A tyrosine sits among arginines and lysines on one helix of the target, an HTH domain-containing protein from Flavobacteriaceae. That helix and a nearby strand were the setting for this series of nanobody mutants. All structures here were computed, and every gain or loss in binding was a prediction rather than a measurement.

Target sequence: MKILIQTMQLIQRIDQLIHLQATGTPDQLASRLGISRTKVYRIIKFMKDLDAPILYDLHSQNFIYAEAVGFRFGFYQNELQSDE

Starting nanobody: QWQLVESGGGLVQAGGSLRLSCTASGFTLGLHSVAWYRQTAGNEREWVAFISTHGNAYYAKSVKGRFTISRDNAKNTVYLQMNSLKPEDTAVYYCATDPDPEGGSDSPDYWGQGTPVTVSS

Computed backbone of the complex, before any changes:
Amino acid sequence: MKILIQTMQLIQRIDQLIHLQATGTPDQLASRLGISRTKVYRIIKFMKDLDAPILYDLHSQNFIYAEAVGFRFGFYQNELQSDE
Amino acid sequence: QWQLVESGGGLVQAGGSLRLSCTASGFTLGLHSVAWYRQTAGNEREWVAFISTHGNAYYAKSVKGRFTISRDNAKNTVYLQMNSLKPEDTAVYYCATDPDPEGGSDSPDYWGQGTPVTVSS
């Protein structure tokens, strides 16, 4: 249970860094997260299995999203009332 | 052990079409997301299209509406259908997927050898 929550927290952190264009290379991302490069790849693969469209951009040396996505972990109230 | 082989490239007139194939061996491609990249001489590879394991497709702005990525998991193959080709689409096209779990590579992607596409004006 703690390992699953820790994994979700790492995903949330990576999502934030991707949006900020601040992941860097796999080694830099691993260093920032305090985990191995192998674990970075495992987390990226897991995010991709959850439909995250993650690419590595060789020019900027960052992980990027192919299209704007967001990651949200947890439950929230389902609101069907419209702002429209 | 893992191999990706691109095919289907060639010479085509502007406005024409080509279909590229990316076929995997040594692993099940359907368990992985796949991206197409392209590289022109003297430049870095640029992203073109992406397909998730669930079949959701994404495209670079320069090709949206003209290119379609698809997968056929029974054939262990991903396709890139390229329509309305322009001279600026001339490049070597590569498919890429997740890193080989047994590899010690620094690369975040596992790559094929590339297939050249030339679009004449």

Residues are numbered sequentially along each chain, not by an antibody scheme. Each mutant was built on and compared with the reference, the best design up to that point.

Asp98Phe, in the binder's CDR3, was expected to hurt binding. It traded a negative charge for a bulky aromatic ring, but neither the start nor the mutant could be placed reliably on the target, so no contact explained the result.

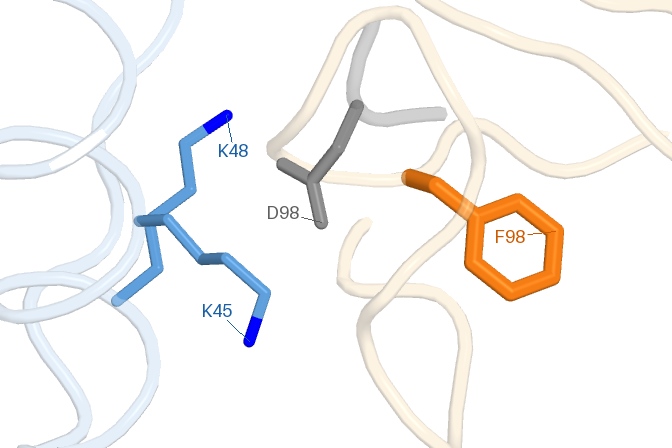
Asp98Phe near target Lys45 and Lys48, with the old side chain in gray, the new one in orange and target residues in blue. Only one of the repeated predictions is pictured each time, with dashes for its possible hydrogen bonds; the text follows the consensus of the predictions, so the two can differ.

Pro99Ile + Asp106Tyr was also expected to hurt. The pair removed a rigid proline and a charge from CDR3 in favor of larger, greasier side chains. The binding pose stayed uncertain, and neither edit could be singled out.

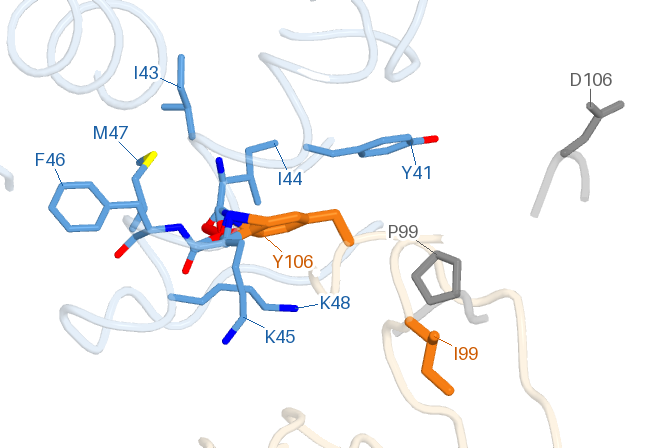
Pro99Ile + Asp106Tyr, with target Tyr41 and the stretch from Ile43 to Lys48.

For Ser33Glu + Pro99Arg, the prediction was weaker binding. Long, oppositely charged side chains went into CDR1 and CDR3 without settling where the nanobody sat.

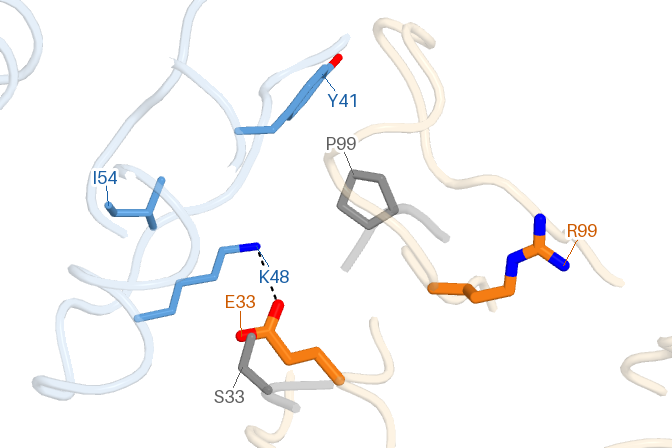
Ser33Glu + Pro99Arg, with target Tyr41, Lys48 and Ile54.

Pro99Met was expected to hurt on its own. There were no trustworthy contacts to compare, though proline restricts the backbone and may have helped shape CDR3.

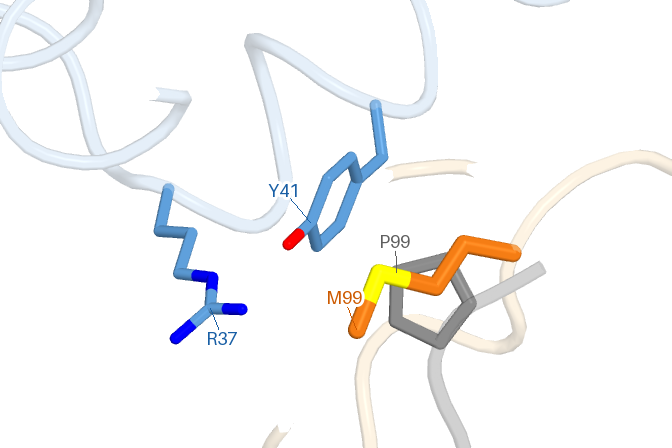
Pro99Met, with target Arg37 and Tyr41.

In CDR2, Thr53Asn + Tyr58Asp was predicted to do harm. One edit kept a polar side chain and the other replaced a ring with a short acid. The placement was still too doubtful to say why this mattered.

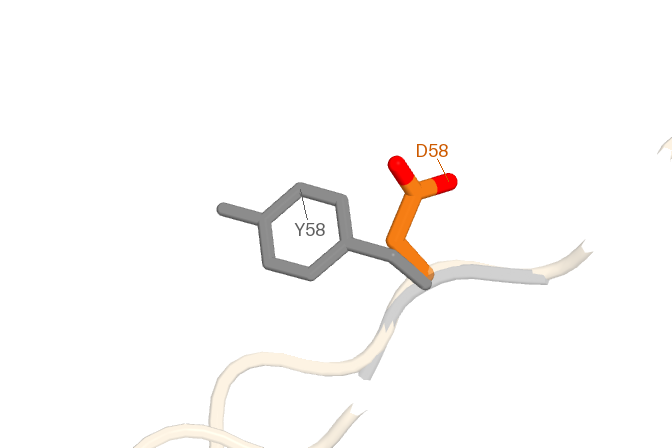
Tyr58Asp, with no target residue close enough to draw.

Pro108Phe lowered the predicted binding. An aromatic ring replaced a proline late in CDR3, and again no dependable pose emerged.

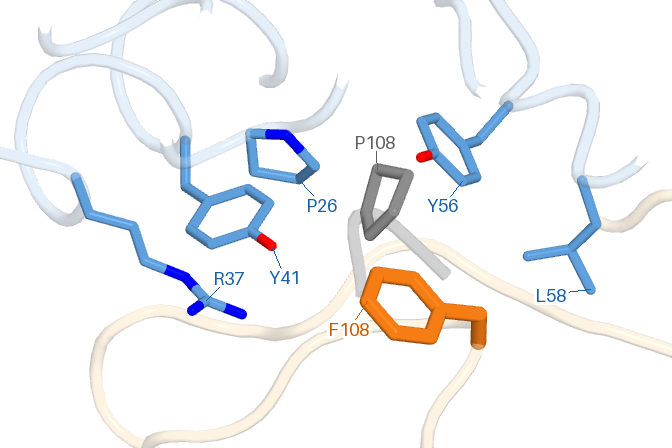
Pro108Phe, with target Pro26, Arg37, Tyr41, Tyr56 and Leu58.

Pro108Met was likewise expected to hurt. A flexible hydrophobic chain left the pose just as unresolved, and the starting nanobody remained the reference.

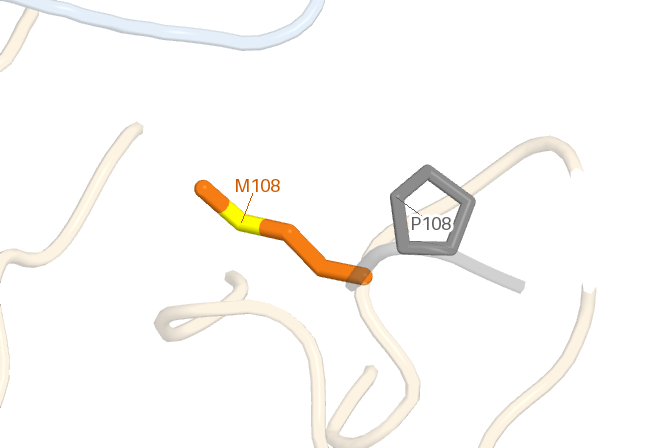
Pro108Met, with no target residue within drawing range.

Thr53Val, in CDR2, was expected to help greatly and became the reference. Swapping threonine's hydroxyl for a methyl kept the branched shape, and the complex could now be modelled with confidence. Yet Val53 only grazed target Asp49, too little to explain the gain. The edit may have acted through the shape of the loop.

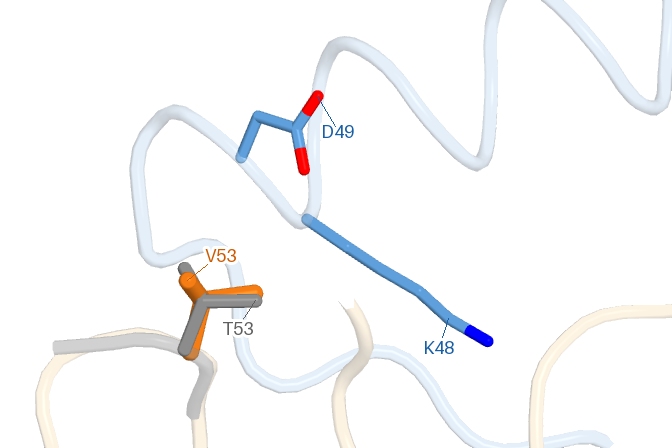
Thr53Val, with target Lys48 and Asp49.

Phe50Tyr + Asp106Ser brought a large predicted gain, and both edits were carried forward. In CDR2, Phe50 had rested against target Pro53 and Leu55. Tyrosine kept that packing and added a hydrogen bond to the backbone of target Ala52. In CDR3, Ser106 gave up the aspartate's salt bridge to target Arg37 but retained a backbone hydrogen bond to Tyr41, the tyrosine on the target helix. Meanwhile, binder Gly104 gained a backbone hydrogen bond to Arg37. The new bonds plausibly outweighed the lost charge pair, though the credit could not be divided between the edits.

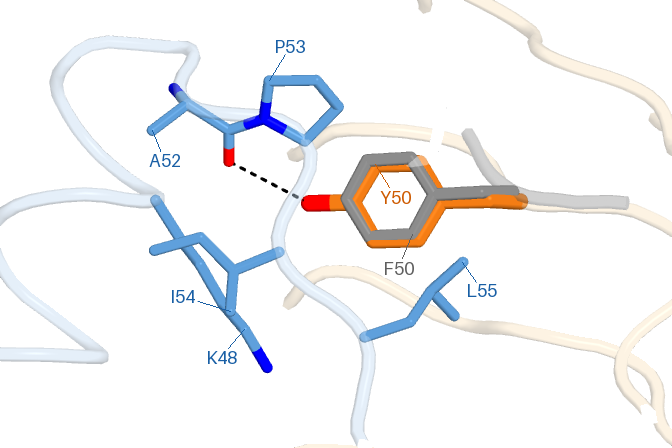
Phe50Tyr, with target Lys48 and Ala52 through Leu55.

Tyr50Phe + Pro108Ile was expected to hurt badly. Phe50 still packed but lost the bond to target Ala52. Pro108 had nestled against target Pro26, Tyr56 and Phe63, whereas isoleucine found no lasting partner. Binder Gly104 let go of target Arg37, and the framework lost both Tyr37's hydrogen bond to the target Tyr56 backbone and Arg45's packing against target Leu58. Either edit could have contributed.

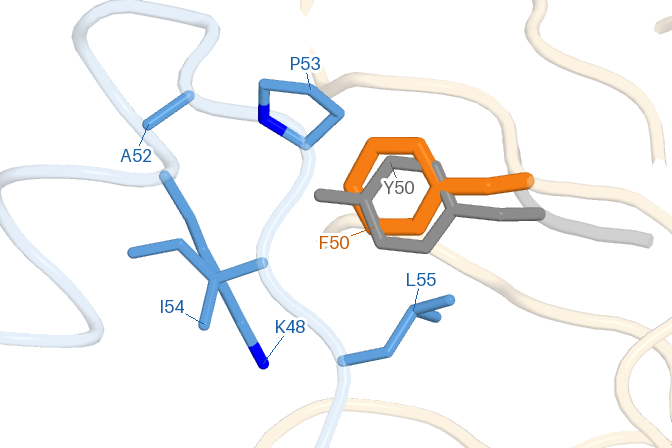
Tyr50Phe, with target Lys48 and Ala52 through Leu55.

With Pro99Tyr, predicted binding fell sharply. The proline had lain against target Tyr41, while the larger tyrosine made no stable contact. Binder Tyr37, Arg45 and Gly104 lost the same interactions as in the previous mutant. Every replacement of Pro99, alone or paired, had fared worse, suggesting that its compact ring both suited the aromatic partner and held the loop in shape.

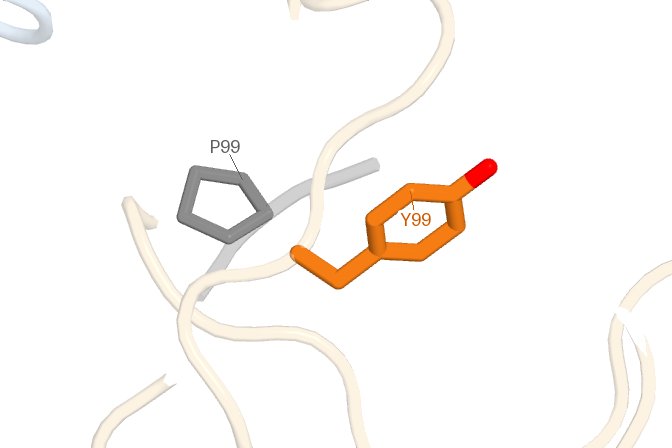
Pro99Tyr, with no target residue near enough to show.

Pro108Val was expected to hurt severely. Valine still reached target Pro26 and Tyr56 but missed Phe63, and binder Ser105 lost its backbone hydrogen bond to target Tyr41. Taken with the phenylalanine, methionine and isoleucine mutants, this implied that being hydrophobic was not enough. Proline's fit against aromatic rings and its fixed backbone probably both mattered.

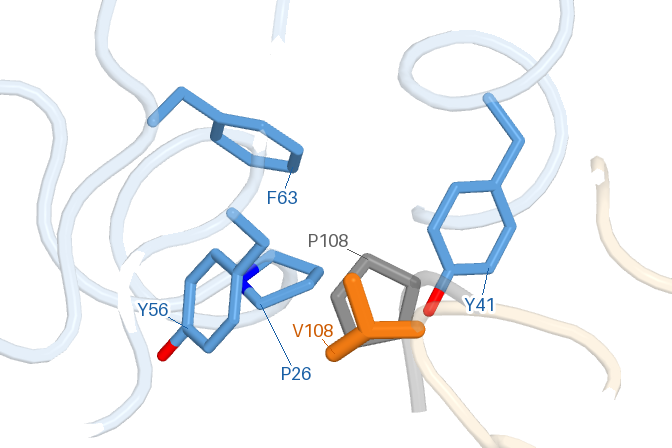
Pro108Val, with target Pro26, Tyr41, Tyr56 and Phe63.

Asp109Tyr, in CDR3, was expected to help and joined the reference. The aspartate had scarcely reached target Tyr56, but tyrosine packed against that residue and hydrogen-bonded to its backbone. Elsewhere, binder Tyr37 gained packing with target Leu58, binder Ser106 did so with target Arg37, and binder Pro101 formed a backbone hydrogen bond to target Thr38. A long aromatic side chain with a polar tip seemed well matched to a strand offering both nonpolar surface and exposed backbone.

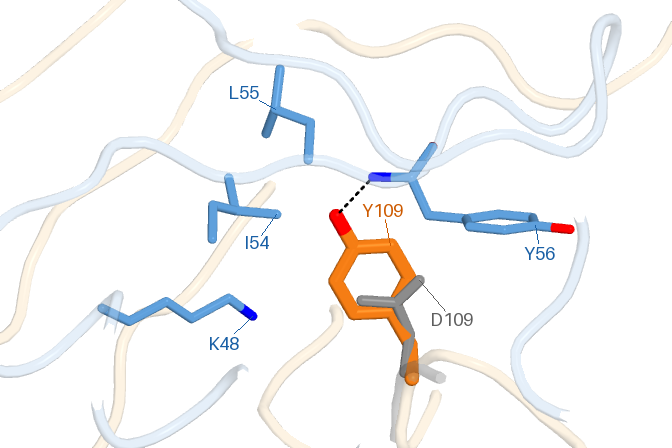
Asp109Tyr, with target Lys48, Ile54, Leu55 and Tyr56.

Ser52His, in CDR2, was predicted to hurt a great deal. Serine had hydrogen-bonded to target Asp51. Histidine merely leaned on it, bonding instead to the backbone of target Lys48 and Ala52. Binder Ser33 and Tyr50 also gained hydrogen bonds, to target Lys48 and the Ile54 backbone respectively. However, binder His54 and Asn56 lost their hold on Asp51, and framework Trp47 left target Ala66. The larger ring apparently disrupted an arrangement around Asp51 that was worth more than the added bonds.

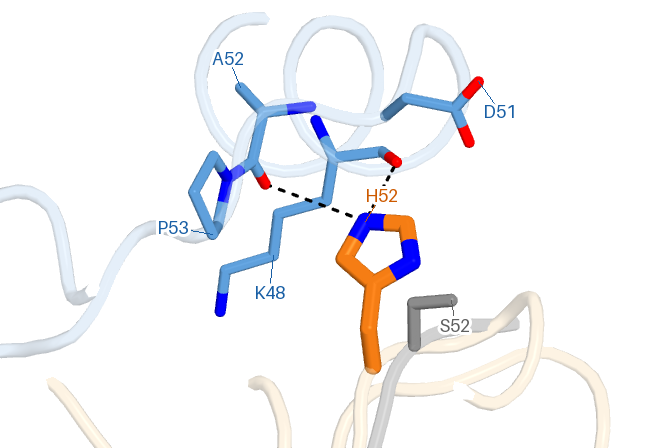
Ser52His, with target Lys48, Asp51, Ala52 and Pro53.

Ser107Ile was expected to make little difference and was not kept. The serine's backbone hydrogen bond to target Tyr41 gave way to isoleucine packing against target Leu58. Binder Pro108 gained contact with Tyr41 as binder Pro101 lost it, and binder Ser106 released both Tyr41 and target Arg37. The gains and losses seemed to cancel.

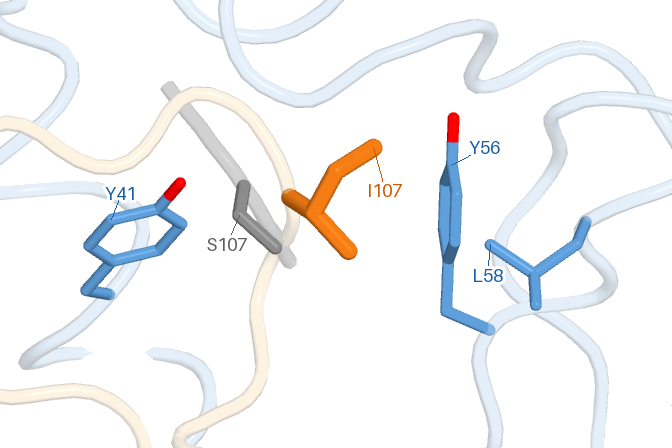
Ser107Ile, with target Tyr41, Tyr56 and Leu58.

Tyr109Glu carried a heavy predicted cost. Glutamate still touched target Tyr56 but no longer bonded to its backbone. Binder Tyr37 lost its contacts with target Tyr56 and Leu58, and binder Pro101 its bond to target Thr38. New packing and a hydrogen bond between framework Glu44 and target His59 did not compensate. Both acids had now trailed tyrosine at position 109, consistent with a preference for a neutral ring.

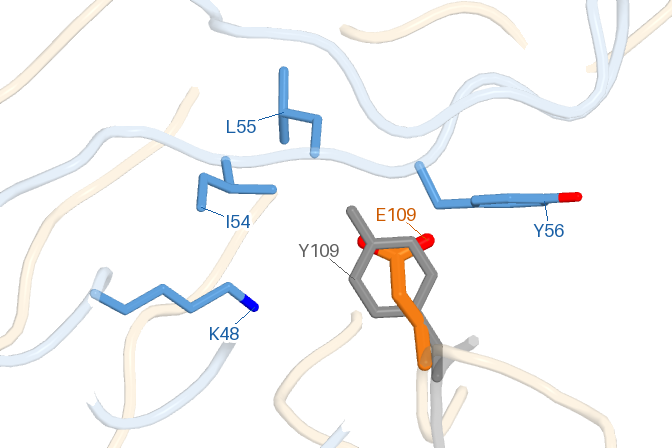
Tyr109Glu, with target Lys48, Ile54, Leu55 and Tyr56.

Asn56Asp + Asp98Asn was expected to hurt greatly. In the reference, binder Asn56 hydrogen-bonded to target Asp51, while binder Asp98 lay against target Lys45 and formed a salt bridge with Lys48. The mutant could not be positioned reliably. Putting an acid beside Asp51 and neutralizing the partner of Lys48 were both plausible causes, but their effects could not be separated.

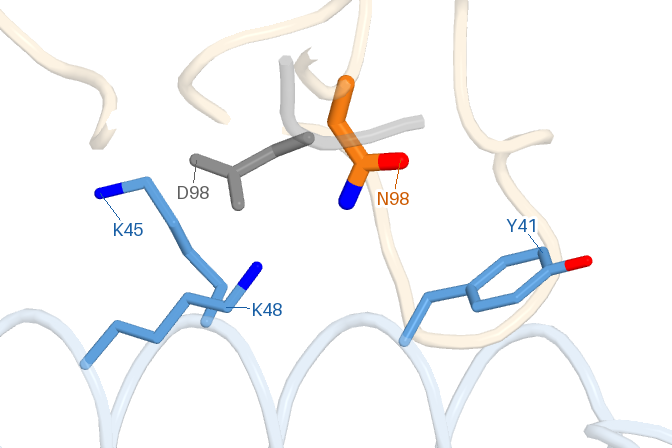
Asp98Asn, with target Tyr41, Lys45 and Lys48.

Tyr58Phe was expected neither to help nor to hurt appreciably, so the reference stood. Either ring at this CDR2 position packed against target Pro53, Ala66 and Glu67, suggesting that the hydroxyl added little.

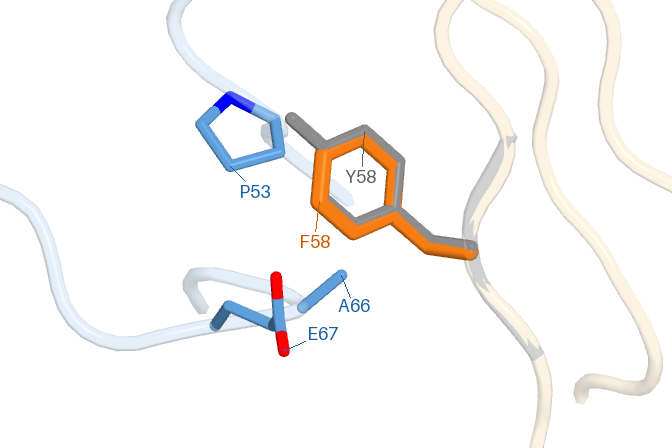
Tyr58Phe, with target Pro53, Ala66 and Glu67.

The best design overall carried Phe50Tyr + Thr53Val + Asp106Ser + Asp109Tyr. It had a confidently modelled interface and was predicted to bind far better than the start.

Final nanobody: QWQLVESGGGLVQAGGSLRLSCTASGFTLGLHSVAWYRQTAGNEREWVAYISVHGNAYYAKSVKGRFTISRDNAKNTVYLQMNSLKPEDTAVYYCATDPDPEGGSSSPYYWGQGTPVTVSS

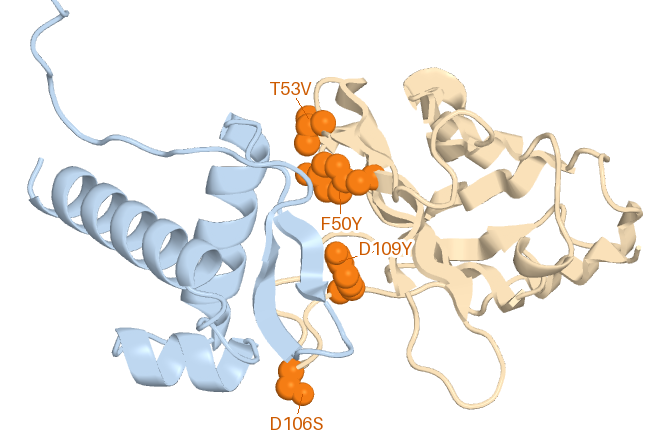
The whole final complex, with the target in pale blue, the binder in pale orange and side chains that differ from the start as orange spheres.

Against the target helix, the predictions favored a CDR3 with proline at 99 resting on target Tyr41 and aspartate at 98 paired with target Lys48. Binder Glu102, never varied, formed a salt bridge with target Arg42, while the small residues from Gly104 to Ser107 offered their backbone to target Arg37 and Tyr41. Along the target strand, the preference was for rings: proline at binder position 108 and tyrosine at 109 against target Tyr56, supported by framework Tyr37, Trp47 and Trp111.

In CDR2, the predictions favored valine at 53, small neutral hydrogen-bonding residues at 52 and 56 facing target Asp51, and aromatics at 50 and 58 around target Pro53. Tyr50 was favored together with Ser106, although its bond to target Ala52 was absent from the final model. The edits to avoid were those that replaced Pro99 or Pro108, removed the charge at 98, crowded position 52, or put an acid at 109 or, less certainly, at 56.